Editing a nanobody against a Toprim domain-containing protein

The target is a Toprim domain-containing protein: MVAPIRRRFPAHMRNPRIDLYTRKMERATRIFEDLQEQSDAGVPIIVEGRRDEAALRKLGIKGTVLCLKATGEPRFRFIERLDGSKRAILLTDFDREGGELGTWLYQELSYRGILADNQVWRKIRGLARTEVRSVEELPSFVRALEIRSKGLRP

The starting binder is a nanobody, numbered sequentially along its chain: QVQLVESGGGLVQPGGSLRLSCAASGFISIFLVINWVRQPPGKGLEWVSGISNRFGTKTYADSVEGRFTIIRDNDKKMVYLQMTSLKTEDTAVYYCAKDSFNLLGGSNLEGLRISEGQGTQVTVSS

The two are predicted to dock like this:
Amino acid sequence: MVAPIRRRFPAHMRNPRIDLYTRKMERATRIFEDLQEQSDAGVPIIVEGRRDEAALRKLGIKGTVLCLKATGEPRFRFIERLDGSKRAILLTDFDREGGELGTWLYQELSYRGILADNQVWRKIRGLARTEVRSVEELPSFVRALEIRSKGLRP
Amino acid sequence: QVQLVESGGGLVQPGGSLRLSCAASGFISIFLVINWVRQPPGKGLEWVSGISNRFGTKTYADSVEGRFTIIRDNDKKMVYLQMTSLKTEDTAVYYCAKDSFNLLGGSNLEGLRISEGQGTQVTVSS
Repeated sequence: MVAPIRRRFPAHMRNPRIDLYTRKMERATRIFEDLQEQSDAGVPIIVEGRRDEAALRKLGIKGTVLCLKATGEPRFRFIERLDGSKRAILLTDFDREGGELGTWLYQELSYRGILADNQVWRKIRGLARTEVRSVEELPSFVRALEIRSKGLRP
Repeated sequence: QVQLVESGGGLVQPGGSLRLSCAASGFISIFLVINWVRQPPGKGLEWVSGISNRFGTKTYADSVEGRFTIIRDNDKKMVYLQMTSLKTEDTAVYYCAKDSFNLLGGSNLEGLRISEGQGTQVTVSS
């Protein structure tokens, strides 16, 4: 174990916290760090379009991102590009249609023996609820959380 | 996990400038928040400044605002503290630290984790 930081400040210096945005920022951190770790390990992320990919890049995701709707190809052609993959993370739009598309992808990939992860999608949807309709909007959402959390001063 | 190593301290005259460096290695979260804290001689730790990884949002203690600038270089995996208009009151051992909650901290030090390093000494005197 080499924890990057092994000591913490004495207890009498504790931050008297908590507010709604601080909690949301903490949850967002856990979700996106998990996403980043999987992506750095080579797990592809499936999004709907190129603007969603760009949003992930703004958030610092550097691994493989596949855009379901980027070329107009039939869905089965897209699925074929995942042949040989062991895992994939599904990040479709956070509305009804996106949820239905994600369910279809989950089932199709599972049929092909690919471990599809829809838990990141569910966690983001739970965190953001109606504030975010698509992955494209995530950078603005996260920035707003960062600004509003207790430790930020404009 | 992330490892932090600070450097760049030294002896400067009042009104002078100095740039401290914090090198990050290991897993660098897209949400990583790096802070500078300092310990003046014979006193407790004092939060100085913080910066978020992806959005570059910066915060400063009132005592250093306008004089210190925190800077992140993601390509080099570095965070800097550019100090100008230094005062004798800025004399301290400076540490860089990760926030355990990845929050931009204010005056409260709970959750900050400094490196096992010795810090970097900044001495401001005539």

All structures and effects on binding here are computed predictions, not measurements.

The first mutant is E110S/L112A, at two binder residues with no stable target contact. In summary, it is a predicted setback, and the starting design remains the parent. The mutant cannot be placed reliably on the target, and the contacts do not explain why.

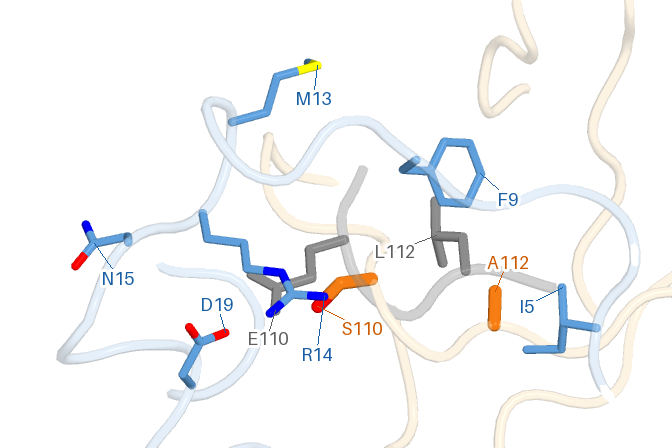
E110S/L112A near target I5, F9 and R14, with old side chains gray, new ones orange and target residues blue. Here and below, any dashes link polar atoms that lie close in one sampled model; the discussion ignores those that don't recur across predictions.

In F27V/E110D/S115R, only binder F27 starts at the interface, lying against target Q36 and E37. What these edits do, basically, is reduce predicted binding. No dependable pose emerges. Valine may be too short to cover the surface the ring covers, though the other edits could contribute.

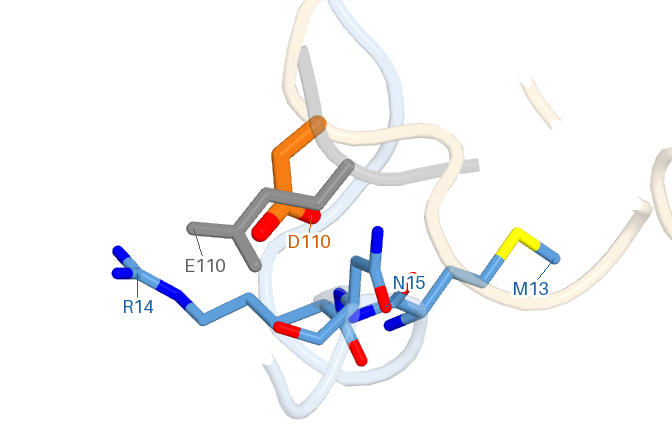
E110D on the parent's pose, near target M13, R14 and N15.

I30Y/S52K/N108D changes binder I30, which nestles against target Q36, L59 and G60, and binder S52, which hydrogen-bonds to target E146. N108 has no regular partner. With these edits built in, the target is expected to find the binder a far looser partner. Its placement is uncertain. Both sites may be particular about shape, so that even lysine's complementary charge cannot make up for losing the small serine.

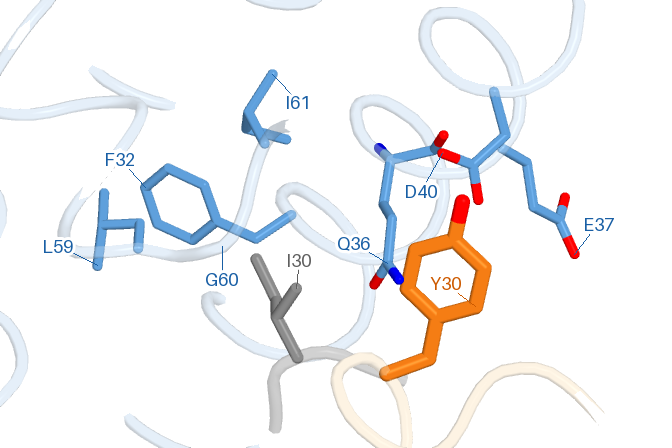
I30Y on the parent's pose, among target F32, Q36, L59 and G60.

Next is F31L/T57I/F101H. Binder F31 sits on target M25, T29, F32 and V142, T57 hydrogen-bonds to target E146, and F101 grazes target E26 and T29. These edits within the binding region favor predicted binding, and the mutant becomes the parent.

The pose shifts. L31 keeps the same patch but trades target T29 for A28, I57 lies against target E146 and I147, and H101 settles on target M25 and E26. Binder N102 loses target T29 and its hydrogen bond to E33, and L103 leaves target T22. Better nonpolar fit plausibly outweighs those losses, but no single edit can take the credit.

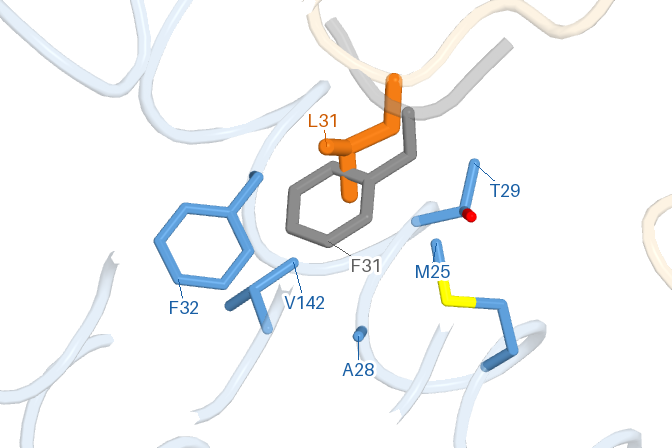
F31L among target M25, A28, T29, F32 and V142.

In L104F/L109I/R113E, neither binder leucine has a lasting contact in this parent, and R113 only brushes target I5. Against the parent, the mutant is predicted to be much weaker, and it is dropped. It finds no convincing pose. Reversing the charge at 113 might disturb the loop, but such sparse contacts explain little.

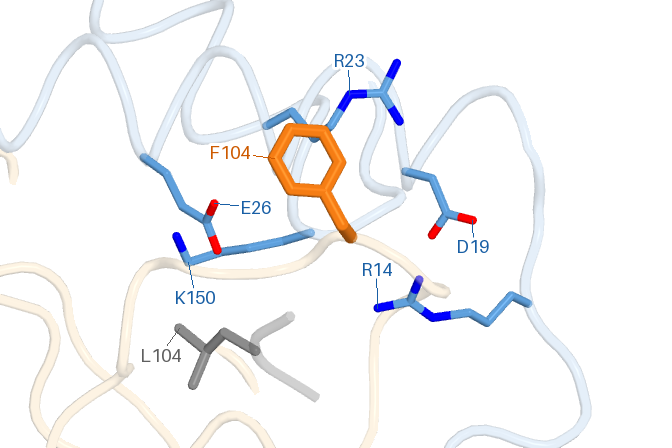
L104F on the parent's pose, with target R23, E26 and K150.

S29A/N102G/L104F removes the binder hydroxyl that hydrogen-bonds to target E33, trims N102, which skims target T22 and E26, and enlarges the unengaged L104. After these edits, the binder is modelled to hold the target more tightly, and it becomes the parent.

In the shifted pose, F104 rests on target K150, A29 grazes target Q36, G102 grazes target M25 and T29, and H101 leaves target M25. An aromatic ring can lie along lysine's hydrocarbon stem, and glycine may let the loop relax. Either could help, and the serine's hydrogen bond appears dispensable here.

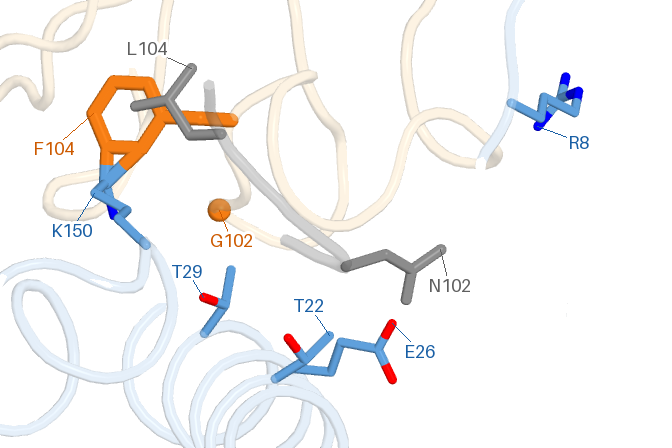
L104F and N102G with target T22, E26, T29 and K150.

N53L/L109I alters binder N53, which has no stable contact, and L109, which now leans on target R7 and R8. The result is a predicted improvement, and both edits pass into the parent. L53 still has no partner, I109 only brushes target I5, and as the pose moves binder F55 loses target P139. The contacts do not account for the gain, which may come from loop shape.

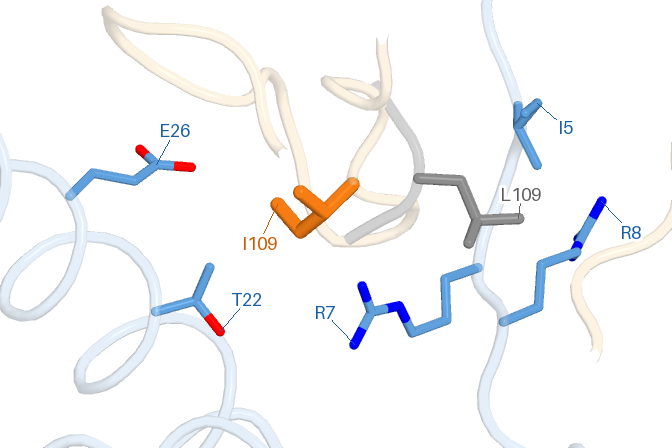
L109I near target I5, R7 and R8.

I30L/L31E/L103Y changes neighboring binder residues: I30 contacts target F32, Q36, L59 and G60, and L31 contacts target M25, A28, F32 and V142. L103 is free of the target. In essence, the edits sharply reduce predicted binding. No reliable pose remains. The likeliest reason is the cost of burying glutamate's charge in a nonpolar patch, although leucine also changes the branching at 30.

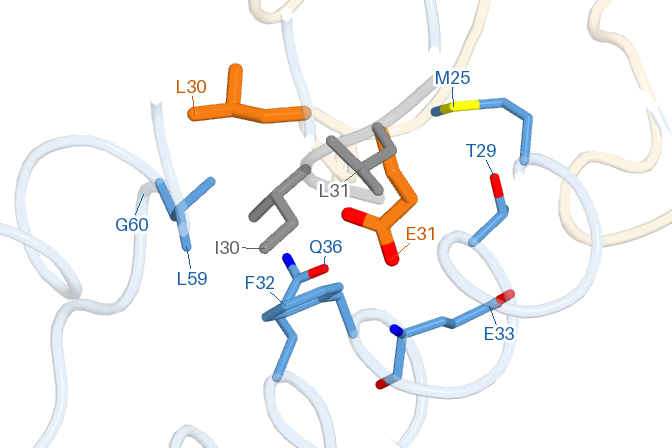
L31E and I30L on the parent's pose, with target M25, F32, Q36 and L59.

I30F/F55V/S107P puts a ring in that same I30 site and removes the one that binder F55 lays on target V142 and R143. S107 has no steady partner. The target should find this a far looser partner, by prediction, and the complex is poorly defined. Phenylalanine may fit badly at 30, valine may leave a gap at 55, and proline constrains the backbone.

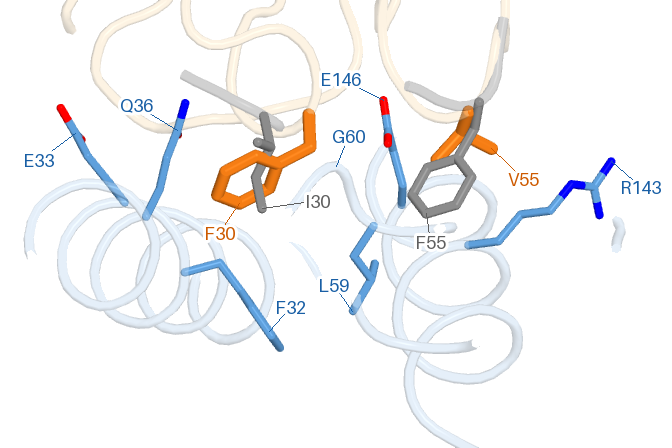
I30F and F55V on the parent's pose, with target F32, Q36, L59 and R143.

F55I/S107R again replaces the ring on target V142 and R143, along with the noncontacting binder S107. The pair strongly disfavors modelled binding and leaves no trustworthy pose. Isoleucine keeps the hydrophobicity, so what matters may be the flat aromatic face, a good match for an arginine side chain. A cost from R107 cannot be excluded.

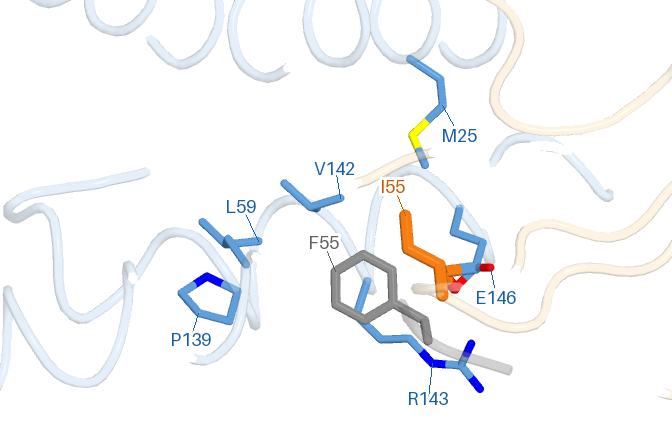
F55I with target P139, V142, R143 and E146.

In R54A/F104L, binder R54 lies against target L59 and hydrogen-bonds to its backbone, while F104 has no persistent contact in the current parent. Compared with the parent, predicted binding is weaker. Neither new residue engages the target. Alanine has neither arginine's reach nor its side-chain donors, so losing the hold on target L59 is the simplest explanation.

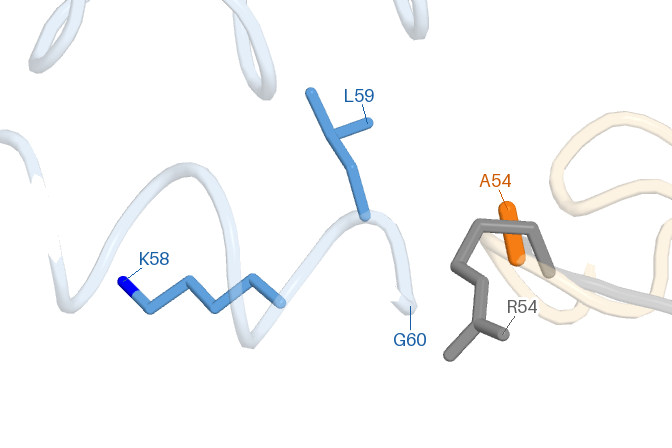
R54A beside target K58, L59 and G60.

F55N/E110F puts an amide where the binder's ring meets target V142 and R143, and a ring at the unengaged E110. After these edits, the binder is expected to hold on far more loosely than the parent. It has no well-defined placement. A small polar group probably cannot cover that surface, consistent with a preference for phenylalanine at 55.

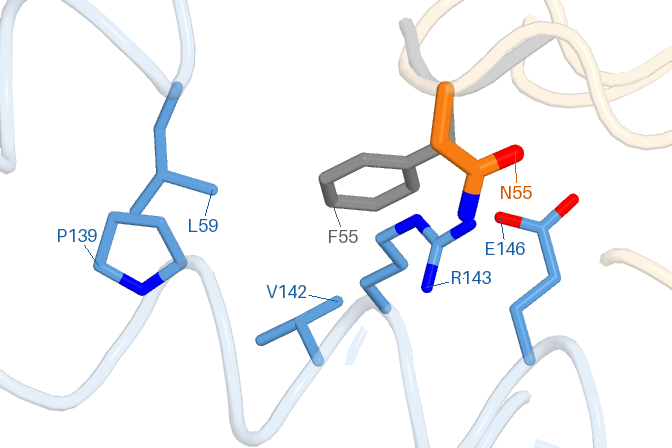
F55N on the parent's pose, near target P139, V142 and R143.

I30M/H101A/G102H revisits the binder residue lodged among target F32, Q36, L59 and G60. H101 now has no stable contact, and G102 skims target E26. Overall, this is a large predicted setback. The pose shifts, and M30 loses the site, including the backbone hydrogen bond to target Q36. A101 has no partner, and H102 only grazes target T103. Flexible methionine may seat less well than isoleucine, though replacing the glycine could also move the binder.

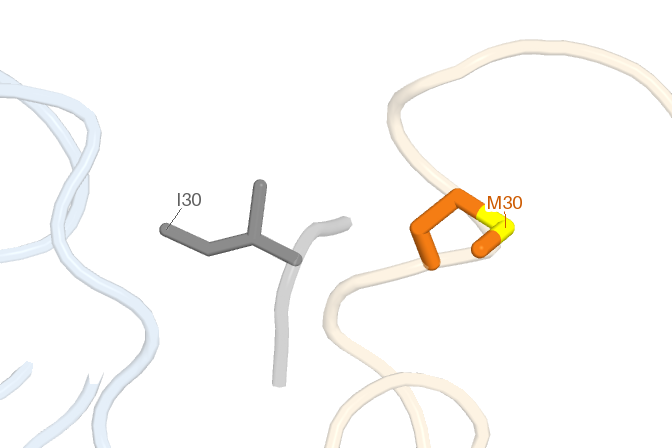
I30M, with the parent binder laid onto the mutant's pose.

S52R/L112M/R113W changes the binder serine bonded to target E146, plus L112 and R113, which now rest on target I5 and V2 respectively. The basic effect is a steep fall in predicted binding, with no credible pose. As with lysine, a positive charge at 52 brings no rescue, perhaps because there is little room. Disturbing the contacts with the target's N-terminus may add to the cost.

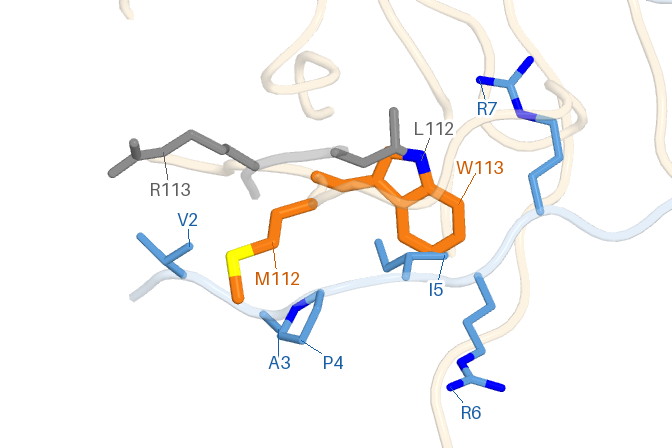
L112M and R113W on the parent's pose, along target V2, A3, P4 and I5.

L31F/F104L restores two starting residues. Binder L31 sits on target M25, A28, F32 and V142, while F104 is unengaged. With these reversions, the target is predicted to find the binder a looser partner. F31 gives up target A28 and reaches T29 and L59, and L104 meets target K150. The pose shifts, however, and binder F27 loses target E33 and E37. The larger ring may gain its contacts at a neighbor's expense, though F104L could share the blame.

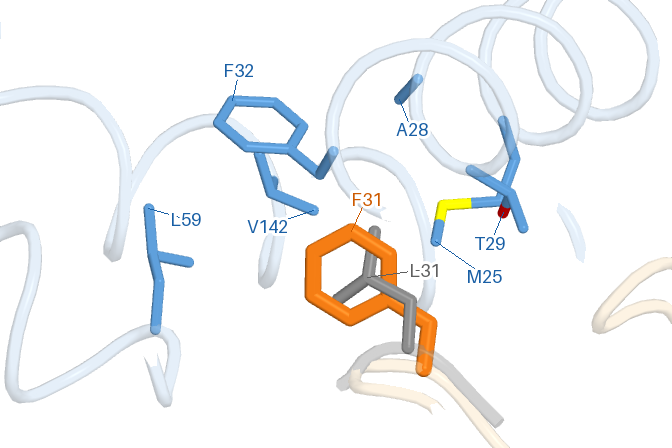
L31F among target M25, A28, T29, F32, L59 and V142.

S52I/F55H replaces the binder's hydroxyl at target E146 and its ring on target V142 and R143. These interface edits heavily disfavor predicted binding, and the binder's position becomes uncertain. Isoleucine cannot make serine's hydrogen bond, and histidine, although aromatic, may be too small and polar to stand in for phenylalanine.

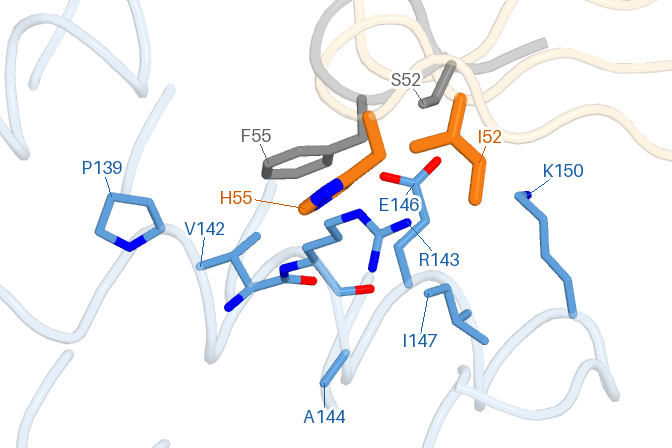
F55H and S52I on the parent's pose, with target V142, R143 and E146.

L31V/F104T/G106R shortens the binder leucine on target M25, A28, F32 and V142 and changes two loop residues without lasting contacts. Versus the parent, it is computed to be much weaker. V31 reaches only target M25 and T29, while T104 and R106 brush target E26 and T22 respectively. Binder I109 gains target I5, but F27 loses target E33, I30 loses target G60, and R54 loses its hydrogen bond to target L59. Valine seems too short to fill the patch, which may loosen the surrounding contacts.

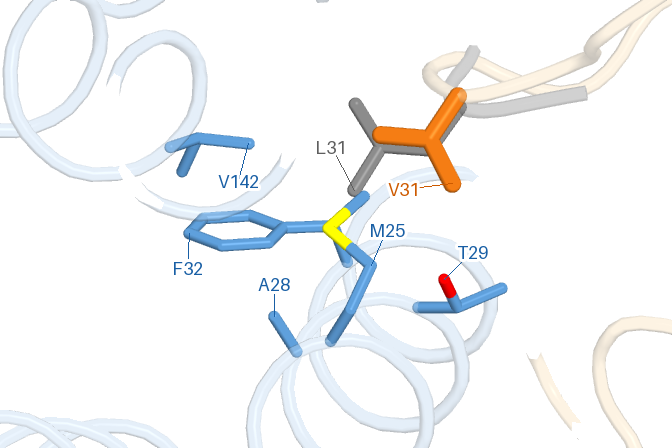
L31V with target M25, A28, T29, F32 and V142.

I57N/D99Q/L112Y changes binder I57, on target E146 and I147, the noncontacting D99, and L112, on target I5. After these edits, the modelled grip is far looser than the parent's. In a shifted pose, N57 hydrogen-bonds to target E146 and still touches I147, Q99 hydrogen-bonds to target K150, and Y112 only skims target I5. Surface hydrogen bonds compete with water, so they may not repay the lost nonpolar packing.

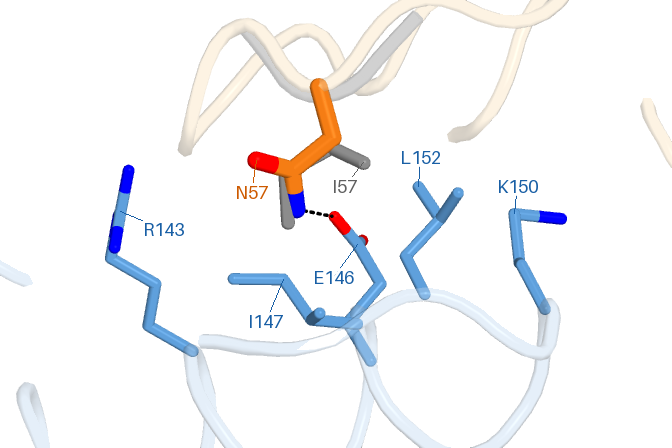
I57N near target R143, E146, I147 and K150.

The best design carries S29A/F31L/N53L/T57I/F101H/N102G/L104F/L109I. It is predicted to bind far better than the start, with a confidently modelled interface.

Its sequence is: QVQLVESGGGLVQPGGSLRLSCAASGFIAILLVINWVRQPPGKGLEWVSGISLRFGIKTYADSVEGRFTIIRDNDKKMVYLQMTSLKTEDTAVYYCAKDSHGLFGGSNIEGLRISEGQGTQVTVSS

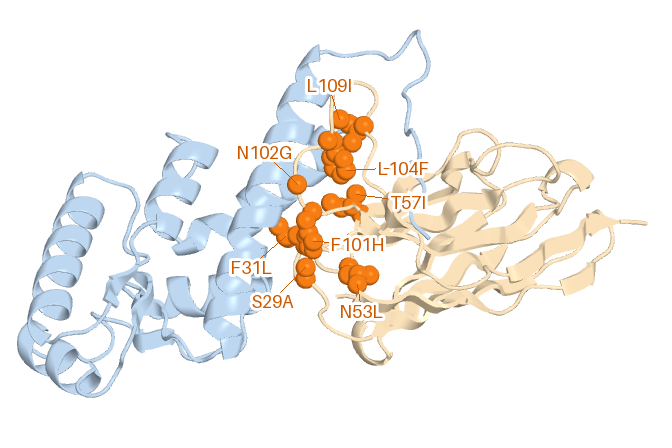
The final complex, with the target pale blue, the binder pale orange and side chains that differ from the start as orange spheres.

The predictions favor a binder that covers this target's helices with nonpolar side chains of the right shape, although every edit came in company and each preference is an inference. At the center, they favor isoleucine at binder 30, against target F32, Q36, L59 and G60, and leucine at 31, on target M25, A28, F32 and V142. They also favor phenylalanine at 55 on target V142 and R143, isoleucine at 57 on target E146 and I147, and phenylalanine at 27 across target E33, Q36 and E37.

The favored polar contacts come from a small serine at binder 52 to target E146, arginine at 54 to the backbone of target L59, and the backbone of binder I28 and I30 to target Q36. At the edges, binder V37, L45 and L112 gather around target I5, R113 meets target V2, and T59 meets target K150.

The predictions disfavor reshaping binder I30 or F55, adding bulk at 52, trimming R54, and placing a charged, shorter or aromatic side chain at 31. They also disfavor trading well-fitted nonpolar contacts for extra hydrogen bonds.